# Mutating a nanobody against a winged helix protein

The target was a winged helix DNA-binding domain-containing protein from Bacteroidota.

Target sequence: MGLIDNINKLFDHRIRLGIMSILMVNEEVDFNRLKELLNVTDGNLASHTKTLEKAEYIKIEKSFIGKKPNTRYAATPLGKLSFKKHIEALENIIKNQN

Starting nanobody, numbered sequentially along the chain: DVQLVESGGGLVQPGGSLRLSCAASGFTFSSYGMGWFRQAPGKEREFIGTIEGKSGRAWYAVSEKGRFTISRDNSKNTLYLQMNSLRPEDTAVYYCARLKDPDGDLGFAYWGQGTLVTVSS

Backbone model:
Amino acid sequence: MGLIDNINKLFDHRIRLGIMSILMVNEEVDFNRLKELLNVTDGNLASHTKTLEKAEYIKIEKSFIGKKPNTRYAATPLGKLSFKKHIEALENIIKNQN
Amino acid sequence: DVQLVESGGGLVQPGGSLRLSCAASGFTFSSYGMGWFRQAPGKEREFIGTIEGKSGRAWYAVSEKGRFTISRDNSKNTLYLQMNSLRPEDTAVYYCARLKDPDGDLGFAYWGQGTLVTVSS
Repeated sequence: MGLIDNINKLFDHRIRLGIMSILMVNEEVDFNRLKELLNVTDGNLASHTKTLEKAEYIKIEKSFIGKKPNTRYAATPLGKLSFKKHIEALENIIKNQN
Repeated sequence: DVQLVESGGGLVQPGGSLRLSCAASGFTFSSYGMGWFRQAPGKEREFIGTIEGKSGRAWYAVSEKGRFTISRDNSKNTLYLQMNSLRPEDTAVYYCARLKDPDGDLGFAYWGQGTLVTVSS
């Protein structure tokens, strides 16, 4: 098994890493809050959340509050475990440099 | 051709135990992480846990609360799910699945046909 084989490429992007980090400690977050926390554009956030949804790492719930869209995000159990494995893989790279 | 065939499902009383098997063929079994899922009638598919190919380390969804154990026997190309202290809410079709990449975490790509577990008094 190679040193970086357990690195998850979907989390090897600062924005997707940030999304998962936020969703690990928050049960559910809406679009505006996530955009505010990450300081990113609408399109950039939408693109990265779609990538995570396709892997089933997050769920996206779209609705309306009145006339305004309301999009909410949550990590799935698979997403949470995959993120924990990714963090462990990074720790192992550091530890195995001795 | 990748094939995954679950077996061991059936009717069991609450509090009982059951061991499911997943026979794998068509790939180098020891190179791939595997997982267990279940789907109760009218509900979304639920992730139970995953097990790494080479290390054999298992990772579990929090909701199962330690009643389930995932193991594998690479010499027999077989994945197992041991279920203890079964409850009526565990009634579901149980599926095994294989990761898309060898021991990588790019999602599950291959699925078995499922085995029905019914927990009823």

All structures and binding outcomes here were computed, and none was measured.

## CDR2 and CDR3

In round 1, the binder was changed by R57K+F108I, and predicted binding was impaired. R57 in CDR2 had formed a salt bridge with target E88, while F108 in CDR3 had rested against target L78. The variant could not be placed reliably on the target, and neither mutation could be blamed alone. The starting design remained the reference, the best design so far.

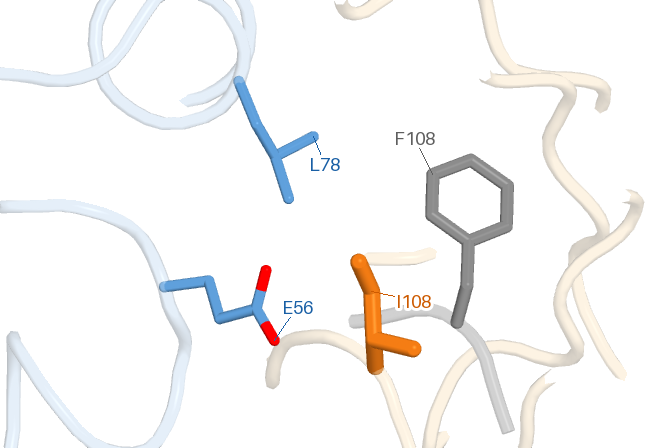
F108I with target E56 and L78, showing the old side chain in gray, the new one in orange and target residues in blue. Throughout, dashed lines are the polar contacts of just the one model drawn; the description keeps to bonds found in a majority of the models.

In round 2, predicted engagement of the target by the L99D+L106F variant intensified. Within CDR3, position 99 made no steady target contact before or after, while F106 lay against target L10 as the leucine had. The larger ring may have covered that hydrophobic side chain better, though this round did not separate the mutations. Both entered the reference.

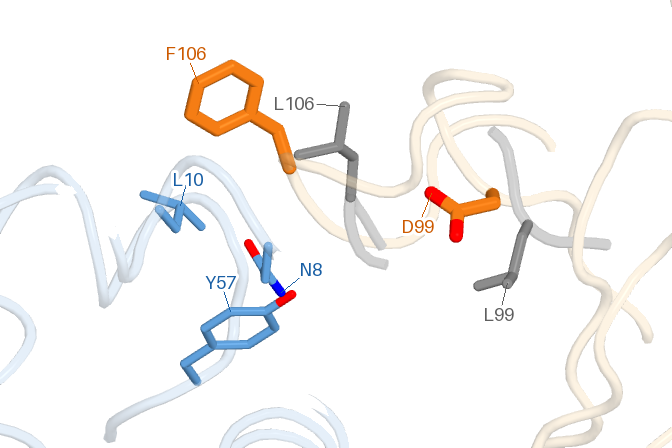
L99D+L106F with target N8, L10 and Y57.

The G107Q mutation of round 3 seemed to help predicted binding. The CDR3 glycine had only grazed target A55 and Y57, whereas glutamine settled against target L10 and A55, probably filling space that glycine left empty. Binder D105 gained hydrogen bonds with target N8 and the K9 backbone, and F106 reached target K85, although W59 lost its packing against target E88. The mutation was carried forward.

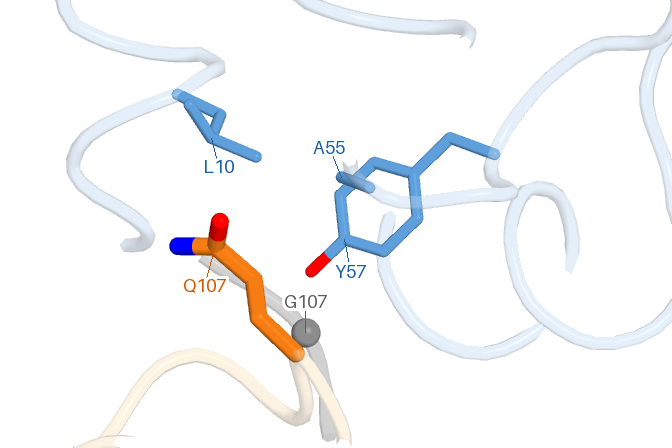
G107Q with target L10, A55 and Y57.

Round 4 changed CDR3 by D103I+D105I, with no net effect on predicted binding. D103 had just brushed target D5, while I103 lay against target N6 and made a backbone hydrogen bond to target K85. I105 kept the packing against target N8 and the backbone bond to target Y57, but gave up the hydrogen bonds with target N8 and K9.

Elsewhere, binder W59, F106 and Q107 gained contact with target K84, S82 and Y57, respectively, and framework F47 lost target P77. Gains and losses may have cancelled, and the reference stayed as it was.

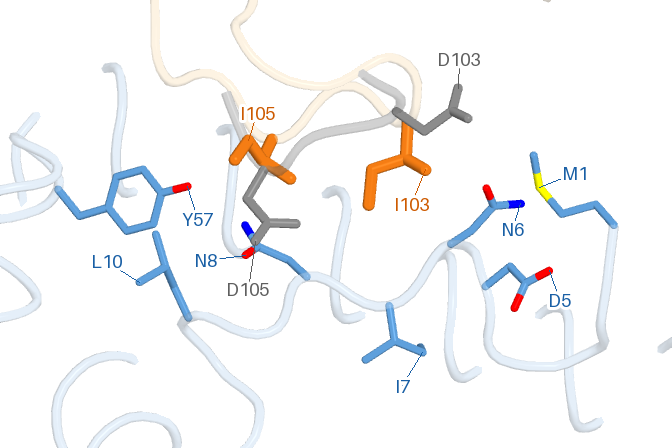
D103I+D105I with target residues including D5, N6, N8 and Y57.

In round 5, modelled engagement by the R57Q variant waned sharply. The CDR2 arginine's salt bridge with target E88 disappeared, and glutamine found no lasting contact in its place. Glutamine is shorter and uncharged, so the position probably depended on arginine's reach, its positive charge or both. R57 was retained.

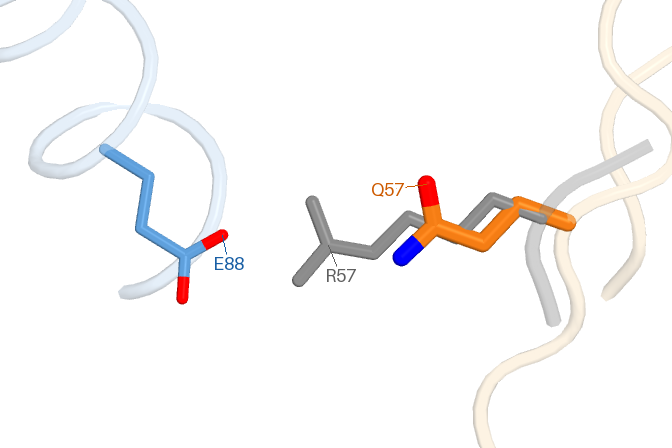
R57Q with target E88.

## CDR3 beside target L10, A55 and L78

The Q107M mutation of round 6 appeared to hurt predicted binding and was dropped. Methionine sat against target L10 and A55 just as glutamine had, so the contacts did not explain the decline. A polar amide may have suited this spot better, despite its hydrophobic neighbours.

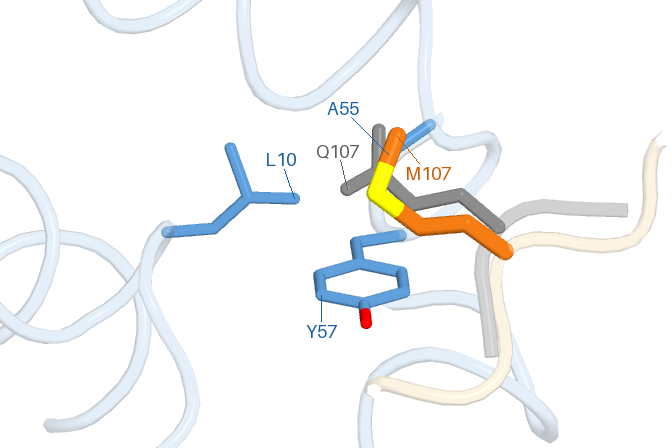
Q107M with target L10, A55 and Y57.

Round 7 changed the same position by Q107D, and weaker predicted binding followed. Aspartate kept the contact with target L10 but no longer reached target A55. Taken with the glycine and methionine results, this suggested a preference for a side chain that was fairly long, polar and uncharged. Q107 stayed.

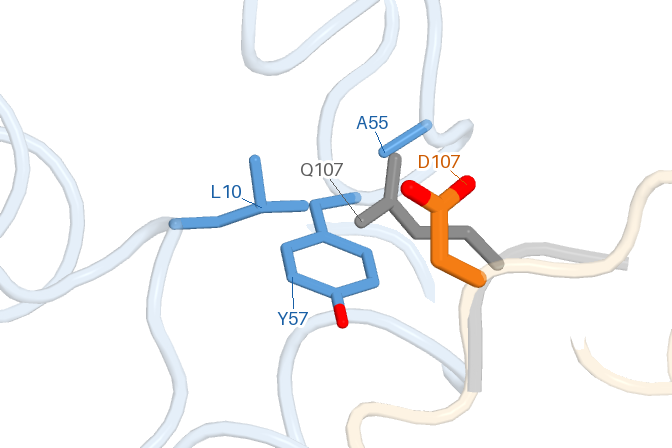
Q107D with target L10, A55 and Y57.

In round 8, computed engagement by the F108M variant waned. The phenylalanine had leaned on target L78, in a helix, but methionine held no steady contact, and binder D105 lost its backbone hydrogen bond to target N8. A flexible chain was apparently a poor substitute for a broad, rigid ring, so the reference kept F108.

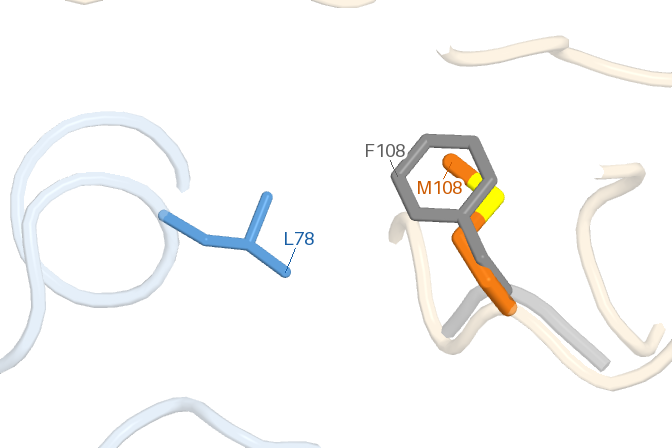
F108M with target L78.

## The loops near target K85 and the target's N-terminus

The E52D+D103V pair of round 9 seemed to hurt predicted binding and was set aside. Position 52 in CDR2 still formed a salt bridge with target K85, and position 103 still only skimmed target D5. The shorter acid might have made a less favorable bridge, but the contacts offered no clear cause, and either mutation could have been responsible.

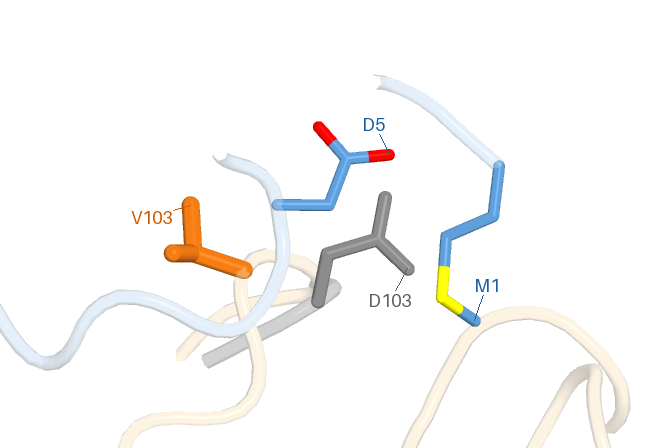
D103V with target M1 and D5.

Round 10 changed CDR2 by K54G, and predicted binding was impaired. The lysine had made only glancing contact with target M1, and glycine made no steady contact. Binder D105 also lost its backbone hydrogen bond to target N8. Glycine may have loosened the loop carrying E52 and R57, so that a marginal position mattered indirectly. K54 was retained.

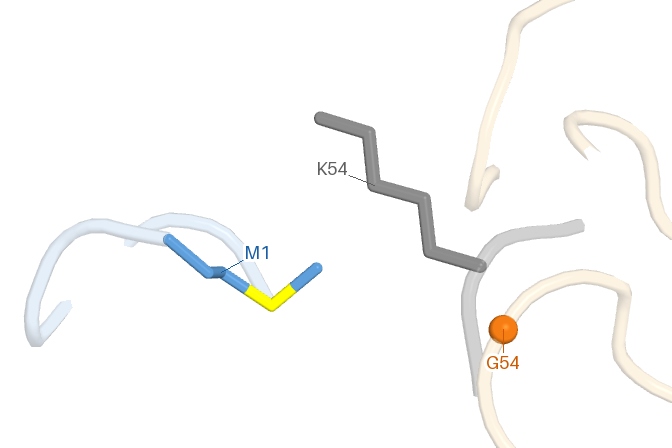
K54G with target M1.

In round 11, predicted engagement by the D105P variant weakened. Proline preserved the packing against target N8 and the backbone bond to target Y57, but lost the hydrogen bonds with target N8 and the K9 backbone. It has neither a backbone NH nor a polar side chain, which plausibly accounted for those losses. D105 stayed in the reference.

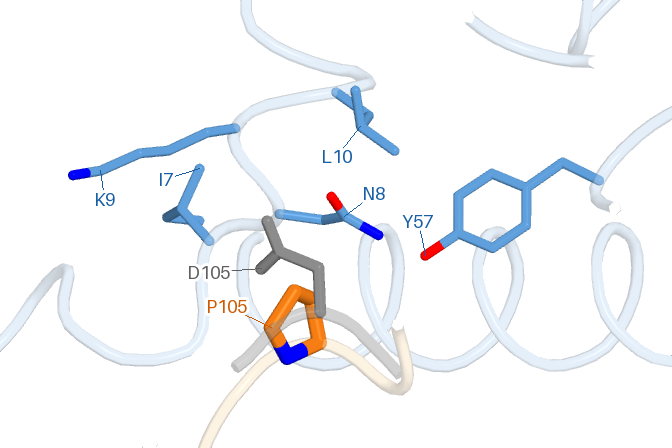
D105P with target residues including N8, K9 and Y57.

The F106Y mutation of round 12 appeared to hurt modelled binding. Phenylalanine had lain against target K85. Tyrosine kept that contact, hydrogen-bonded to the same residue and reached target L81, while binder W59 regained target E88. These added contacts did not explain the decline, although stripping water from the hydroxyl may have cost more than its bond returned. F106 was kept.

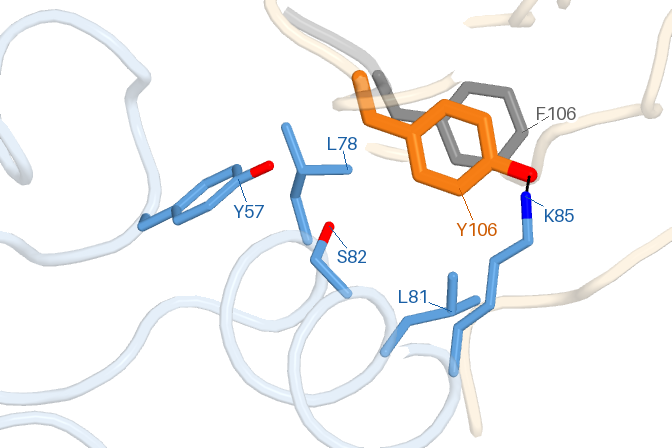
F106Y with target Y57, L78, L81, S82 and K85.

## Along the target helix from L78 to E88

Round 13 changed the binder by R57N+D103E, and predicted binding was severely impaired. R57 had paired with target E88 and D103 had grazed target D5, but the variant gave no dependable bound arrangement. Given round 5, losing the arginine was the likelier cause, though D103E was not tested separately. Neither mutation was adopted.

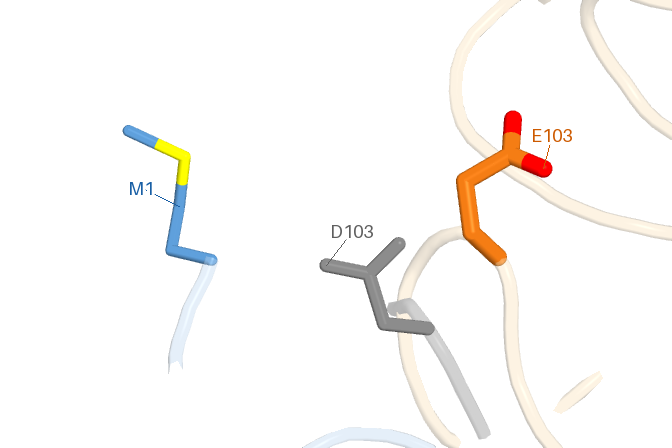
D103E with target M1.

In round 14, predicted engagement by the F108V variant fell steeply. Where the ring had covered target L78, no contacts could be assigned to valine because the binder's placement was too uncertain. Valine is small and branched near the backbone. Together with F108M, this suggested that hydrophobicity alone was insufficient here, and the reference was unchanged.

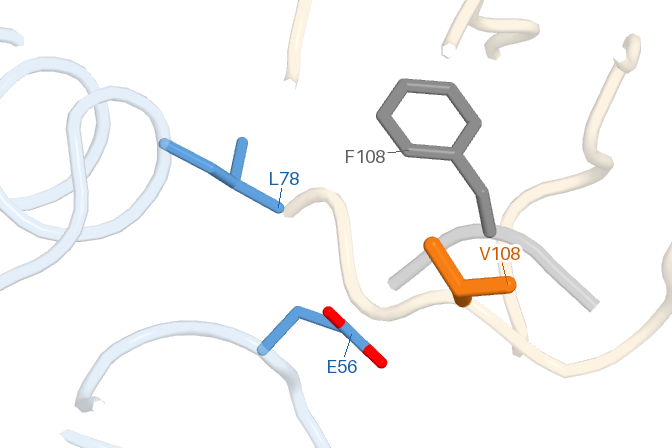
F108V with target E56 and L78.

The E52R mutation of round 15 seemed to hurt predicted binding badly and was discarded. Glutamate had formed a salt bridge with target K85, and the arginine variant yielded no trustworthy complex. Reversing the charge probably replaced attraction with repulsion, while also adding bulk.

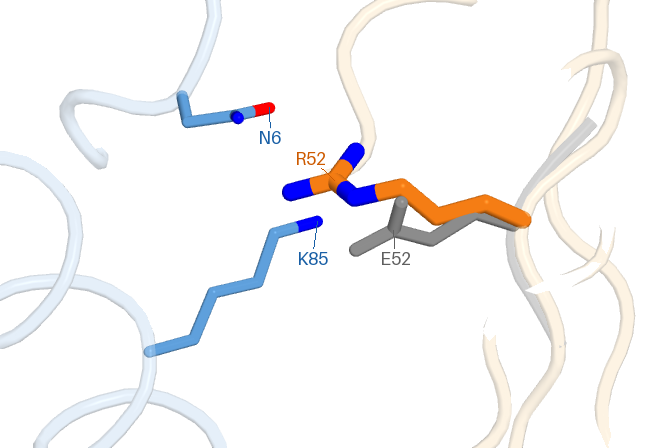
E52R laid onto the reference's pose, with target N6 and K85.

Round 16 changed the binder by R57I+D103N, and a large loss of predicted binding followed. Isoleucine gave up the bridge to target E88 without finding another steady contact. N103 only brushed target D5 and N6, much as aspartate had brushed D5, and binder D105 lost its bond to the target K9 backbone. The missing arginine was again the probable cause, though it was not isolated. Both mutations were dropped.

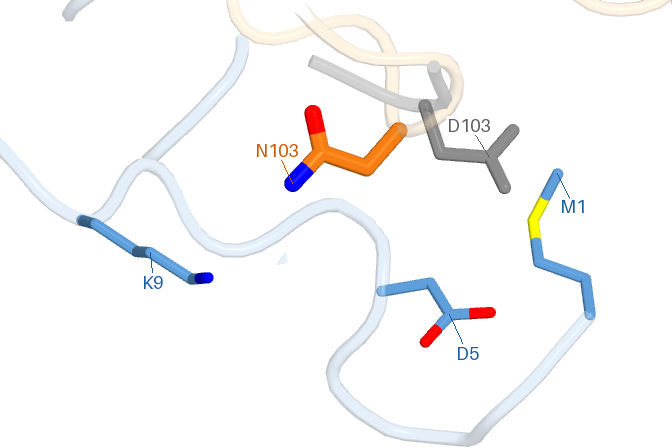
D103N with target M1, D5 and K9.

## The base and middle of CDR3

In round 17, predicted engagement by the D99L variant intensified, and this return to the starting leucine became the reference. Neither residue made steady contact with the target. However, F106 gained packing against target L78 and S82, while D105 lost its backbone hydrogen bonds to target N8 and Y57.

Leucine may have acted indirectly by shaping the loop. The result also hinted that L99D had been a passenger in round 2, although G107Q had since altered its surroundings.

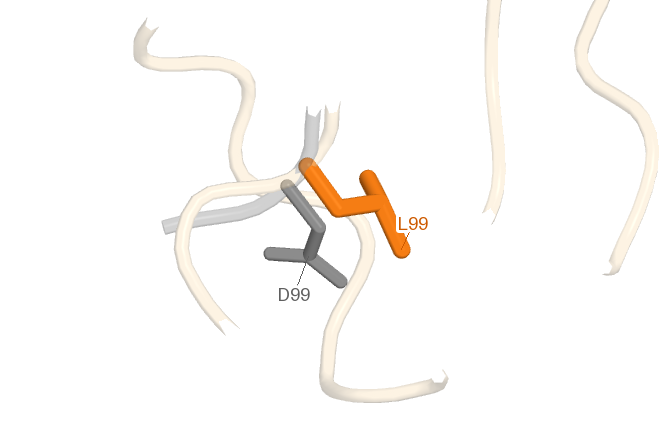
D99L, with no target residue close enough to be drawn.

The D105L mutation of round 18 appeared to hurt predicted binding and was not kept. Aspartate had rested against target N8 and hydrogen-bonded to the target K9 backbone. Leucine touched both residues without that bond, and binder Q107 lost its contacts with target L10 and A55. The polar link may have helped to position the neighbouring stretch of CDR3.

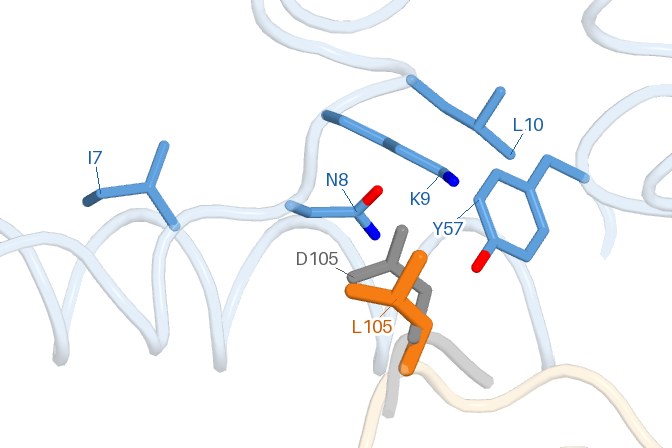
D105L with target I7, N8, K9, L10 and Y57.

## The whole interface

The best design came from round 17 and differed from the start by L106F+G107Q. Its predicted binding was far better than that of the starting nanobody, and its interface was modelled with moderate confidence.

Final sequence: DVQLVESGGGLVQPGGSLRLSCAASGFTFSSYGMGWFRQAPGKEREFIGTIEGKSGRAWYAVSEKGRFTISRDNSKNTLYLQMNSLRPEDTAVYYCARLKDPDGDFQFAYWGQGTLVTVSS

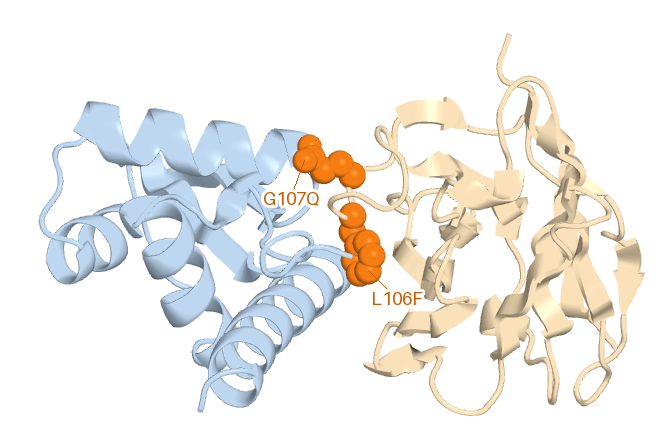
The final complex, with the target in pale blue, the binder in pale orange and the side chains of L106F+G107Q as orange spheres.

The predictions favored complementary charges in CDR2: arginine at 57 for target E88 and glutamate at 52 for target K85. In the framework, E44 and R45 formed salt bridges with target K59 and E56, respectively. Binder F47 covered target P77, L78 and L81, and W59 met target L81 and K85. Those four binder positions were never mutated, so their preferences remained untested.

In CDR3, the predictions favored phenylalanine at 108 against target L78, and glutamine at 107 against target L10 and A55. Phenylalanine was preferred at 106, where it lay against target L78, S82 and K85 and made a backbone hydrogen bond to target Y57. Aspartate suited position 105 beside target N8 and K9, with isoleucine breaking even when paired with D103I. Leucine was favored over aspartate at 99 despite making no steady target contact.

The changes most strongly disfavored by the predictions were replacing R57, reversing the charge of E52 and shrinking F108 to valine. Glycine at 54, proline or leucine at 105, tyrosine at 106, methionine or aspartate at 107, and methionine at 108 also fared worse. Overall, the computed preference was for aromatic rings along the target's helix, matched charges beside them and polar side chains at binder positions 105 and 107.